Engineering a minibinder against a DUF3067 domain-containing protein

The target was a DUF3067 domain-containing protein from Cyanobacteriota, and this sequence may represent a single domain of it: MTGKELHQLLLDRWGYSYGLQLRRTQGKIFLQIMWKYLEQASFPMDEGEYFSHLDEVASYLVALGAAEAIAQTIRETREKPRLGKAVSIPIELGARASEWFPD

The starting binder was an 88-residue minibinder: SPSFPELLLDFLRESGNESARRLYDYFIENGFDPEKYESDEDAFYDFLERAYEFIYKRDPSFAQFLVSLLKVYNEEPDLVEEFLDNFQ

Structure prediction before any mutation:
């Protein structure tokens, strides 16, 4: 999975270049898909920064072994990113991955 | 008892804040419809997202307040409704 492929998933599913963020909360990792998108005046990144960020997120998803599960969740979810209400997708970590993230 | 869209509209009218009044005027001029939004959540968020862009251009701090209010509402709706109701 590349940043371009991740971008295409967002476009295919919702038609917008949404902002993405990896978040860690209570020892769990989530991919958050936020309601602001590249084409809005309020979006905090320019185009170059946005695609560099997507490449970084995609590389983390690959390293975590989560890229295909995330792609499938994006295709199947009935949720859409909304104001104050991100789409949050939990990333399932295997038993050996939990050794890297102690409580 | 009033719905969250009704409470929000009343808050914007009564708060005494200049940006709240501008957003209230935007809501009225653009057909904010609390009764519709009780059964059509997508229409509510579609409206709020357009209203956000309007107020962001005028007062980004107040736009951020709106985002924060909705975040808290999604997690603790009773708390937010009690907060807004106290401006009545």

All structures and binding outcomes described here were computed, and none was measured.

The site lay mainly on two loop segments of the target, one bearing W35, K36, Q40 and S42, the other R82, L83, G84 and K85. From binder helix 4, D42, D46 and E49 formed salt bridges with target R82, and Y45 rested against it. Further along that helix, Y52, E53 and Y56 met the segment from target W35 to S42. Binder helix 5 placed L66, V67 and L70 around target L83, and K71 and N74 beside target G84.

1. The first step combined E41->W and E53->Y. Binder E41 had no persistent contact with the target, whereas E53 hydrogen-bonded to target Q40 and S42. Predicted association was strongly disfavored relative to the starting binder, which remained the working design. The variant could not be placed reliably on the target. Losing the glutamate's hydrogen bonds was a plausible cause, but the effect of the new tryptophan could not be separated from it.

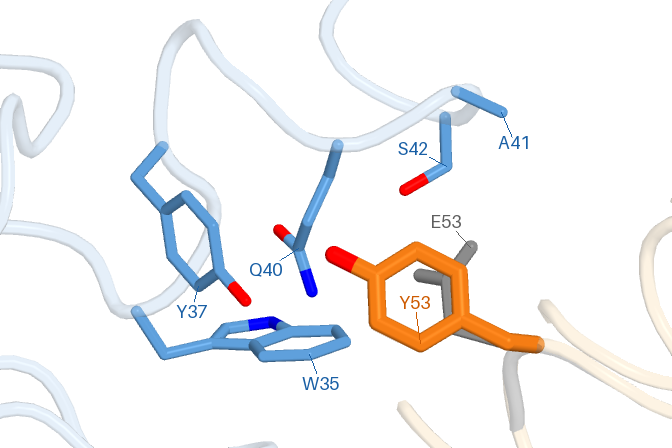
E53->Y overlaid on the earlier pose near target Q40 and S42, with the old side chain gray, the new one orange and target residues blue. Here and below, any dashes link polar atoms that lie close in one sampled model; the discussion ignores those that don't recur across predictions.

2. The mutation L70->M altered a helix 5 residue that lay against target L83. The predicted outcome for binding was an improvement, and M70 entered the working design. Methionine kept the contact with L83, while binder E49 stopped packing against target R82 but retained its salt bridge. The longer, unbranched side chain may have fitted the target leucine more comfortably, although the contacts alone did not explain the gain.

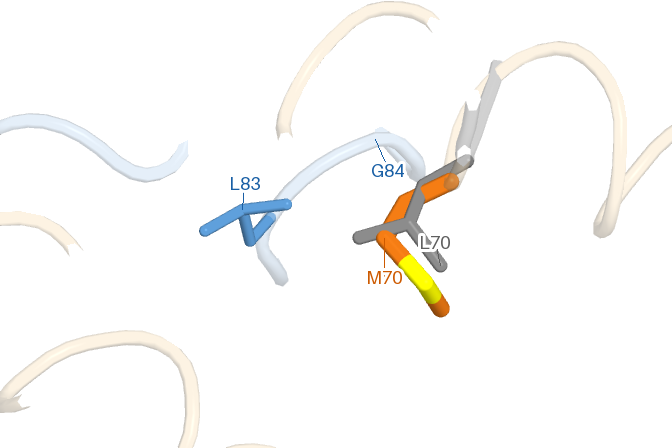
L70->M beside target L83 and G84.

3. Next came S15->V and Y56->F. Binder S15, in helix 1, made no lasting target contact, and Y56 leaned on target S42. With these in place, the binder was expected to bind about as well as before, and neither was kept. F56 still met S42, suggesting that the tyrosine hydroxyl contributed little.

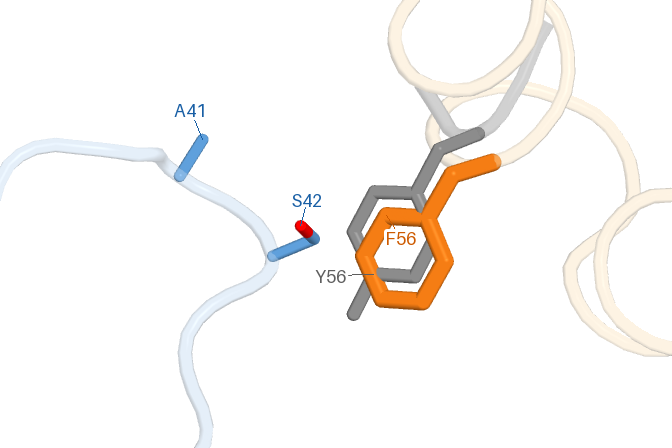
Y56->F beside target A41 and S42.

4. This step paired D46->Q with E49->Y. Both original residues formed salt bridges with target R82, and binder E49 also touched target W35 and L83 and hydrogen-bonded to the L83 backbone. Modelled binding was far worse than that of the working design, and the pair was discarded. No dependable pose emerged. Removing two negative charges beside the arginine probably mattered, though the cost could not be divided between the mutations.

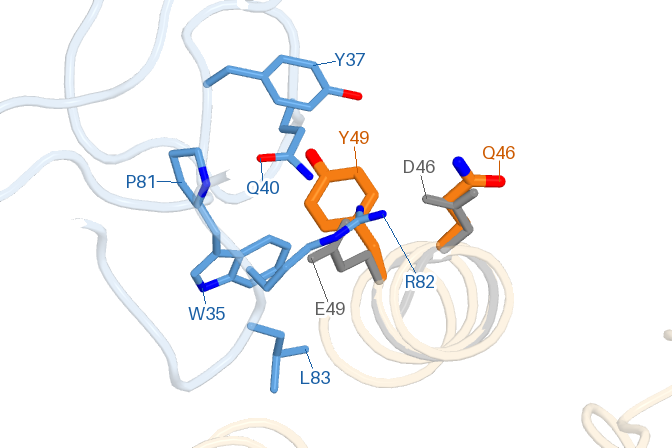
E49->Y and D46->Q overlaid on the earlier pose near target W35, R82 and L83.

5. The mutations E49->D and L66->A shortened two binder side chains. E49 engaged target W35, R82 and L83, while L66 by now only grazed L83. Predicted association was disfavored, so the working design stood. A66 made no steady contact, and D49 merely brushed the target, without the salt bridge or backbone hydrogen bond. Binder D42 and D46 also lost target R82; instead, binder E41 paired with R82, D46 with target K80, and binder L48 met target L83. Because aspartate preserves the charge, the rearrangement suggested that glutamate's reach mattered, although L66->A may have contributed.

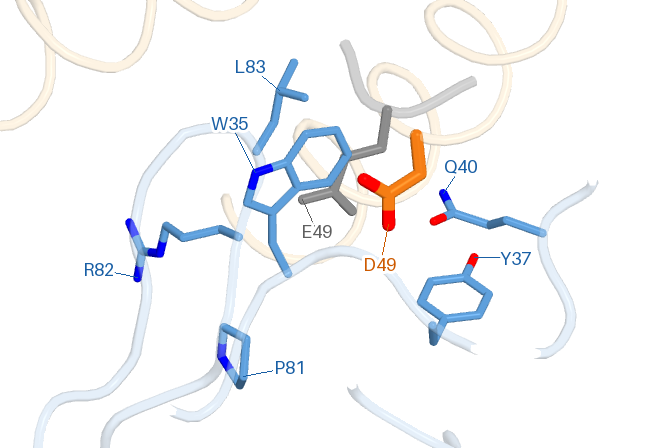
E49->D among target W35, Y37, Q40, R82 and L83.

6. Here E41->W was combined with D42->S. Binder E41 lightly touched target K85, and D42 held target R82 through a salt bridge and a backbone hydrogen bond. The computed outcome was a steep decline in binding, and both were dropped. The binder's position became uncertain. Loss of the D42 charge offered one explanation, but W41 had also been present in step 1 and could have been harmful itself.

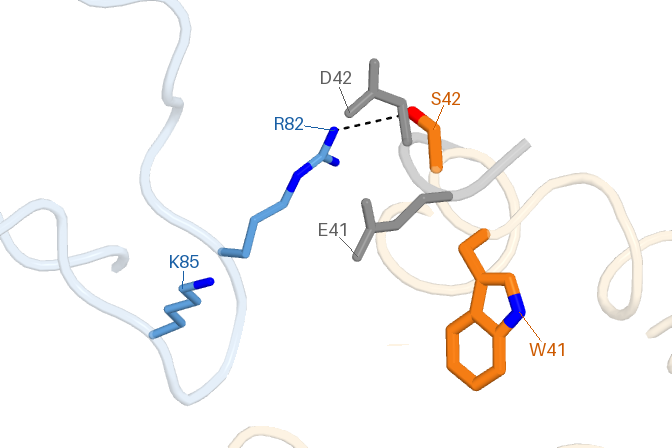
E41->W and D42->S near target R82 and K85.

7. The single mutation Y56->H changed the binder ring that rested on target S42. The variant was predicted to bind about equally well and was not adopted. Histidine preserved the contact, as phenylalanine had, so this position appeared to accept rings of differing size and polarity.

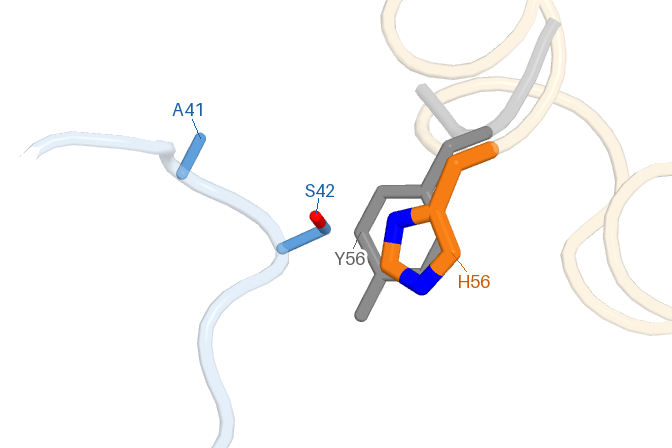
Y56->H beside target A41 and S42.

8. In this step E53->R accompanied Y56->F. Binder E53 lay against target Q40 and hydrogen-bonded to target S42, which Y56 also touched. Predicted binding was far worse than that of the working design, which was retained. F56 stayed on S42, but R53 only skimmed target Y37 and Q40. Since F56 had been tolerated in step 3, the arginine was the likelier cause: it reverses the charge and cannot accept hydrogen bonds as a carboxylate does.

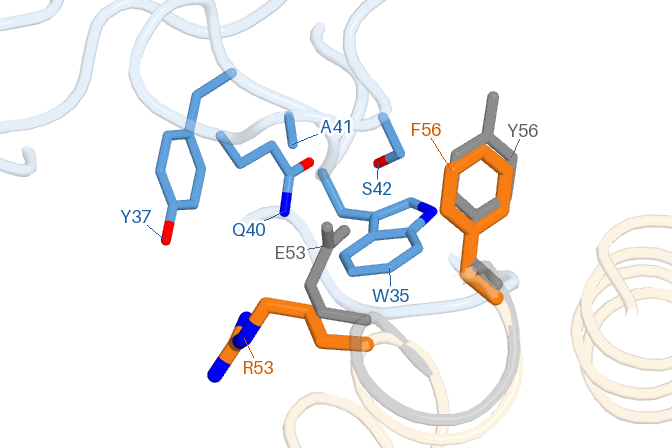
E53->R and Y56->F near target Y37, Q40 and S42.

9. The mutation Y45->A removed a binder ring that lay along target R82. Modelled association was strongly disfavored, and tyrosine was kept. A45 still touched R82, but binder D42 lost its backbone hydrogen bond to that residue. The broad aromatic face probably supported the arginine among its acidic partners in a way that a methyl group could not.

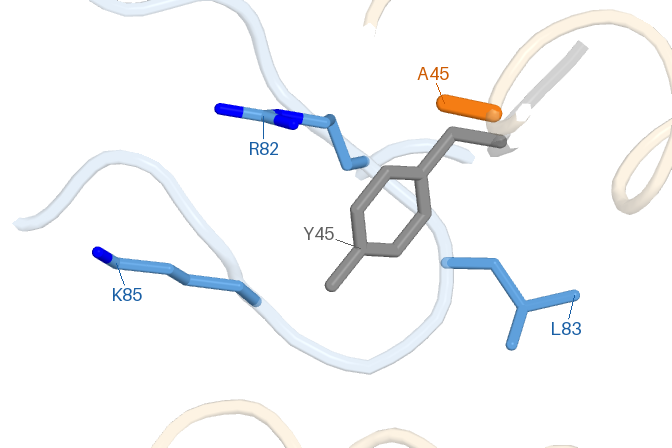
Y45->A near target R82, L83 and K85.

10. In helix 5, N74->R replaced a binder residue that hydrogen-bonded to the backbone of target G84 and touched target K85. The predicted result was a large decline in binding, and the mutation was rejected. R74 maintained the contact with K85 but lost the hydrogen bond. A short, neutral amide apparently suited this loop better than a long cation placed next to a lysine.

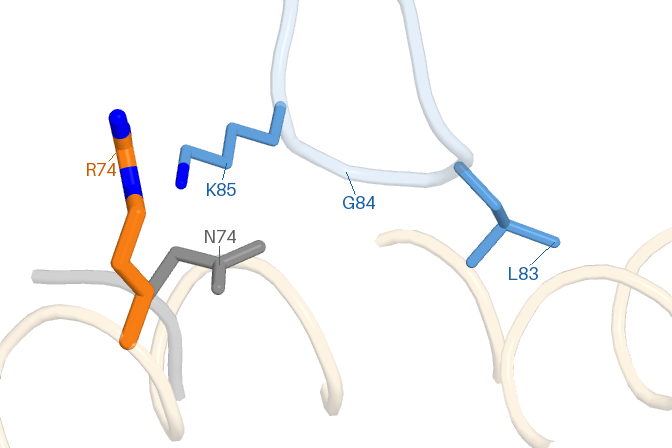
N74->R beside target L83, G84 and K85.

11. The next pair was K71->S and E75->Q. Binder K71 rested against target G84, while E75 had no regular partner on the target. With both in place, binding was expected to be much the same, and the working design was left alone. S71 made only faint contact with G84, and Q75 stayed unengaged, suggesting that the lysine's packing was dispensable.

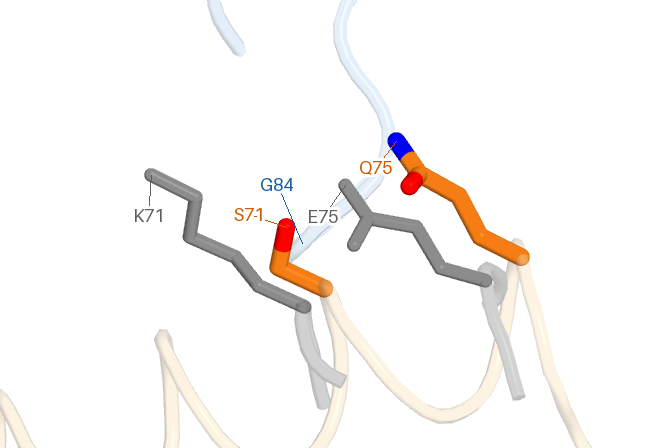
K71->S and E75->Q with target G84.

12. This step joined D46->Q to Y52->F. Binder D46 paired with target R82; Y52 contacted target W35, K36, S42 and L83 and hydrogen-bonded to K36. Computed binding was far worse than that of the working design, and neither mutation was carried forward. There was no trustworthy pose to inspect. The lost charge, the lost hydroxyl or both could have been responsible, and because D46->Q also appeared in step 4, the result did not establish a need for the hydroxyl.

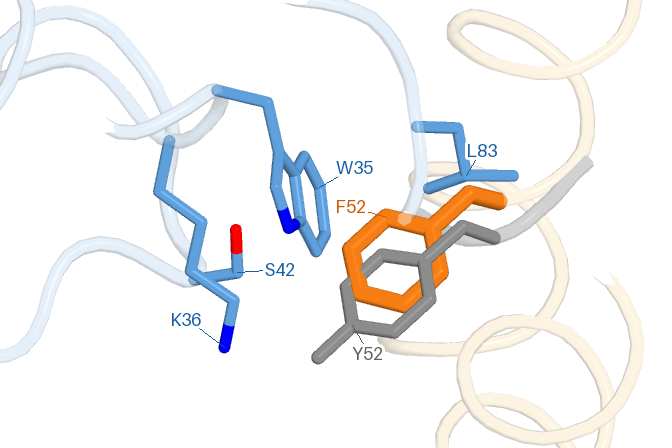
Y52->F among target W35, K36, S42 and L83.

13. The mutation Y56->H was tried with E81->Q. Binder Y56 touched target S42, and binder E81, in helix 6, had no sustained target contact. Predicted association was favored, and both joined the working design. H56 remained against S42, while Q81 gained no partner. As H56 alone had made no clear difference in step 7, the gain pointed to E81->Q, alone or in concert with it. The contacts did not reveal why.

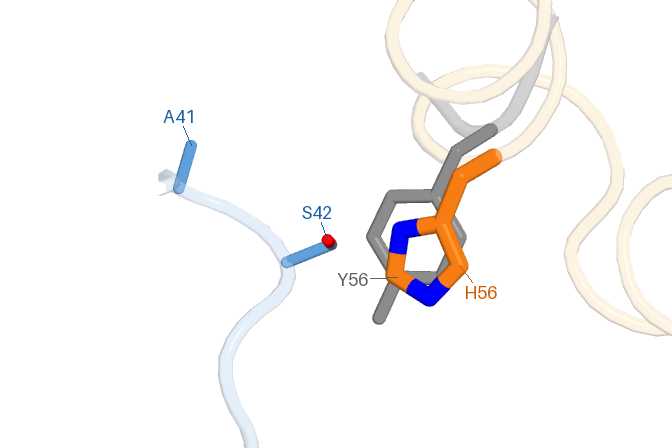
Y56->H with target A41 and S42.

14. The mutations Y45->D and K71->A altered binder residues that lay against target R82 and G84, respectively. The modelled outcome was a severe decline in binding, and the pair was set aside. The variant had no well-defined placement. Shortening K71 had been tolerated in step 11, whereas removing the Y45 ring had been costly in step 9, so Y45->D was the likelier cause. Even a charge complementary to arginine seemed no substitute for the ring.

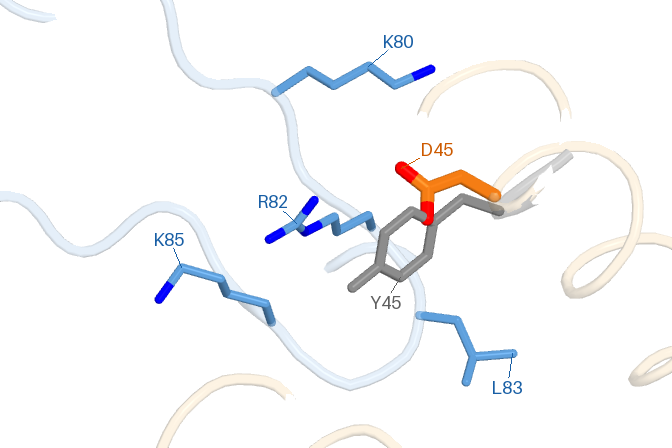
Y45->D near target K80, R82, L83 and K85.

15. The mutation L48->M changed a binder residue in marginal contact with target L83. The variant was expected to bind about as well as the working design, so leucine stayed. M48 likewise only brushed L83, consistent with an exchange of similar hydrophobic residues at the fringe of the interface.

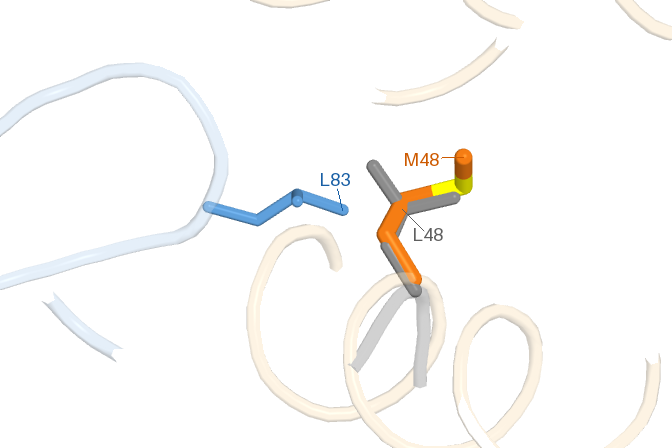
L48->M beside target L83.

16. Then L48->M was combined with V67->S. Binder L48 grazed target L83, and V67 sat against it. Predicted binding was better than that of the working design, and both mutations were adopted. M48 remained marginal, and S67 lightly touched target L83 and G84. Comparison with step 15 implicated V67->S, at least in the presence of M48. A smaller, polar side chain may have accommodated the target loop more easily, but no strong new contact accounted for the gain.

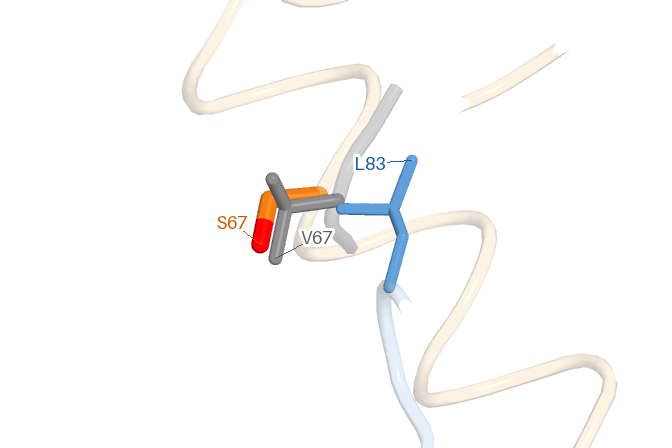
V67->S beside target L83.

17. This step introduced D46->T and S67->E. Binder D46 formed a salt bridge with target R82, and S67 skimmed target L83 and G84. Computed association was on par with the working design, which went unchanged. T46 hydrogen-bonded to R82, while E67 hydrogen-bonded to target W35, formed a salt bridge with target K36 and pressed against L83. These additions may have offset a weaker hold on R82, or each mutation may have been nearly neutral.

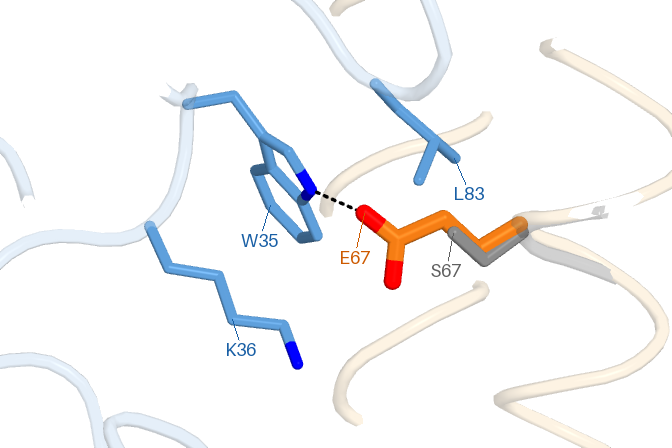
S67->E among target W35, K36 and L83.

18. The mutations L8->F and M70->G were made together. Binder L8, in helix 1, had no stable contact with the target, and M70 lay against target L83. The variant was predicted to bind far worse and was discarded. F8 remained unengaged, while G70 lost L83 and scarcely reached target G84. Glycine both removes hydrophobic packing and tends to destabilize helices, making it the probable cause, although an effect of F8 on the fold could not be excluded.

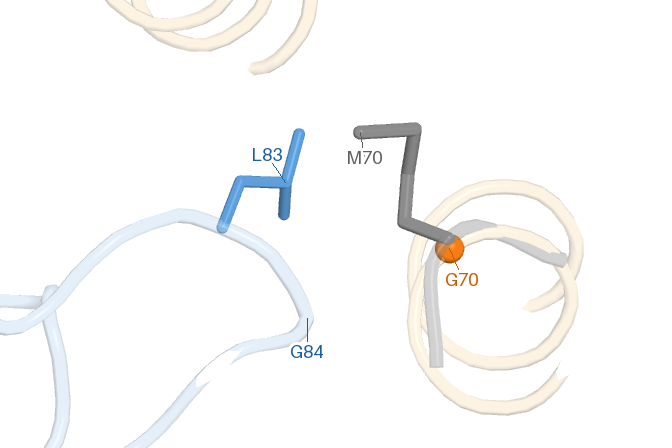
M70->G beside target L83 and G84.

The best design overall came from step 16 and carried L48->M, Y56->H, V67->S, L70->M and E81->Q. It was predicted to bind far better than the starting binder, and its interface was modelled with confidence.

Its sequence was: SPSFPELLLDFLRESGNESARRLYDYFIENGFDPEKYESDEDAFYDFMERAYEFIHKRDPSFAQFLSSLMKVYNEEPDLVQEFLDNFQ

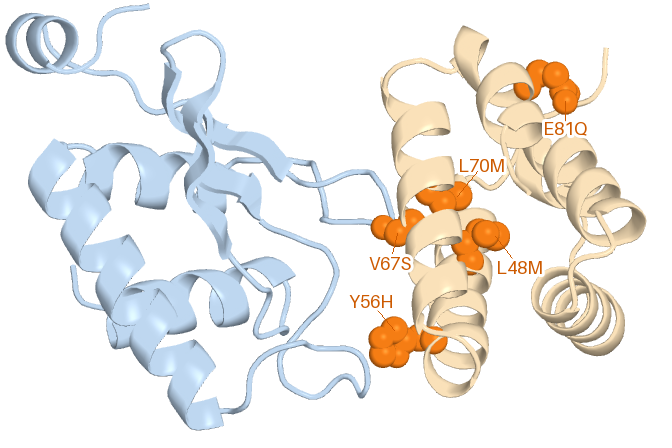
The final complex, with the target pale blue, the binder pale orange and side chains that differ from the start as orange spheres.

Taken together, the predictions favored a binder that surrounded target R82 with acidic side chains at positions 42, 46 and 49 and an aromatic ring at 45. Glutamate at 49 also reached target W35 and the L83 backbone, and in the final model binder E41 paired with target K85. Around target L83, they favored methionine at binder position 70 and, alongside M48, serine over valine at 67. Hydrogen bonds completed the interface, from binder Y52 to target K36, E53 to target Q40 and S42, and N74 to the target G84 backbone. Binder positions 48, 56 and 71 appeared more permissive, and K71 ended near the like charge of target R23.

The predictions most directly disfavored removing the binder's ring at 45 or placing arginine at 74. With less certainty, because the mutations came in pairs, they also argued against tryptophan at 41, serine at 42, glutamine at 46, aspartate or tyrosine at 49, phenylalanine at 52, arginine or tyrosine at 53, and glycine at 70.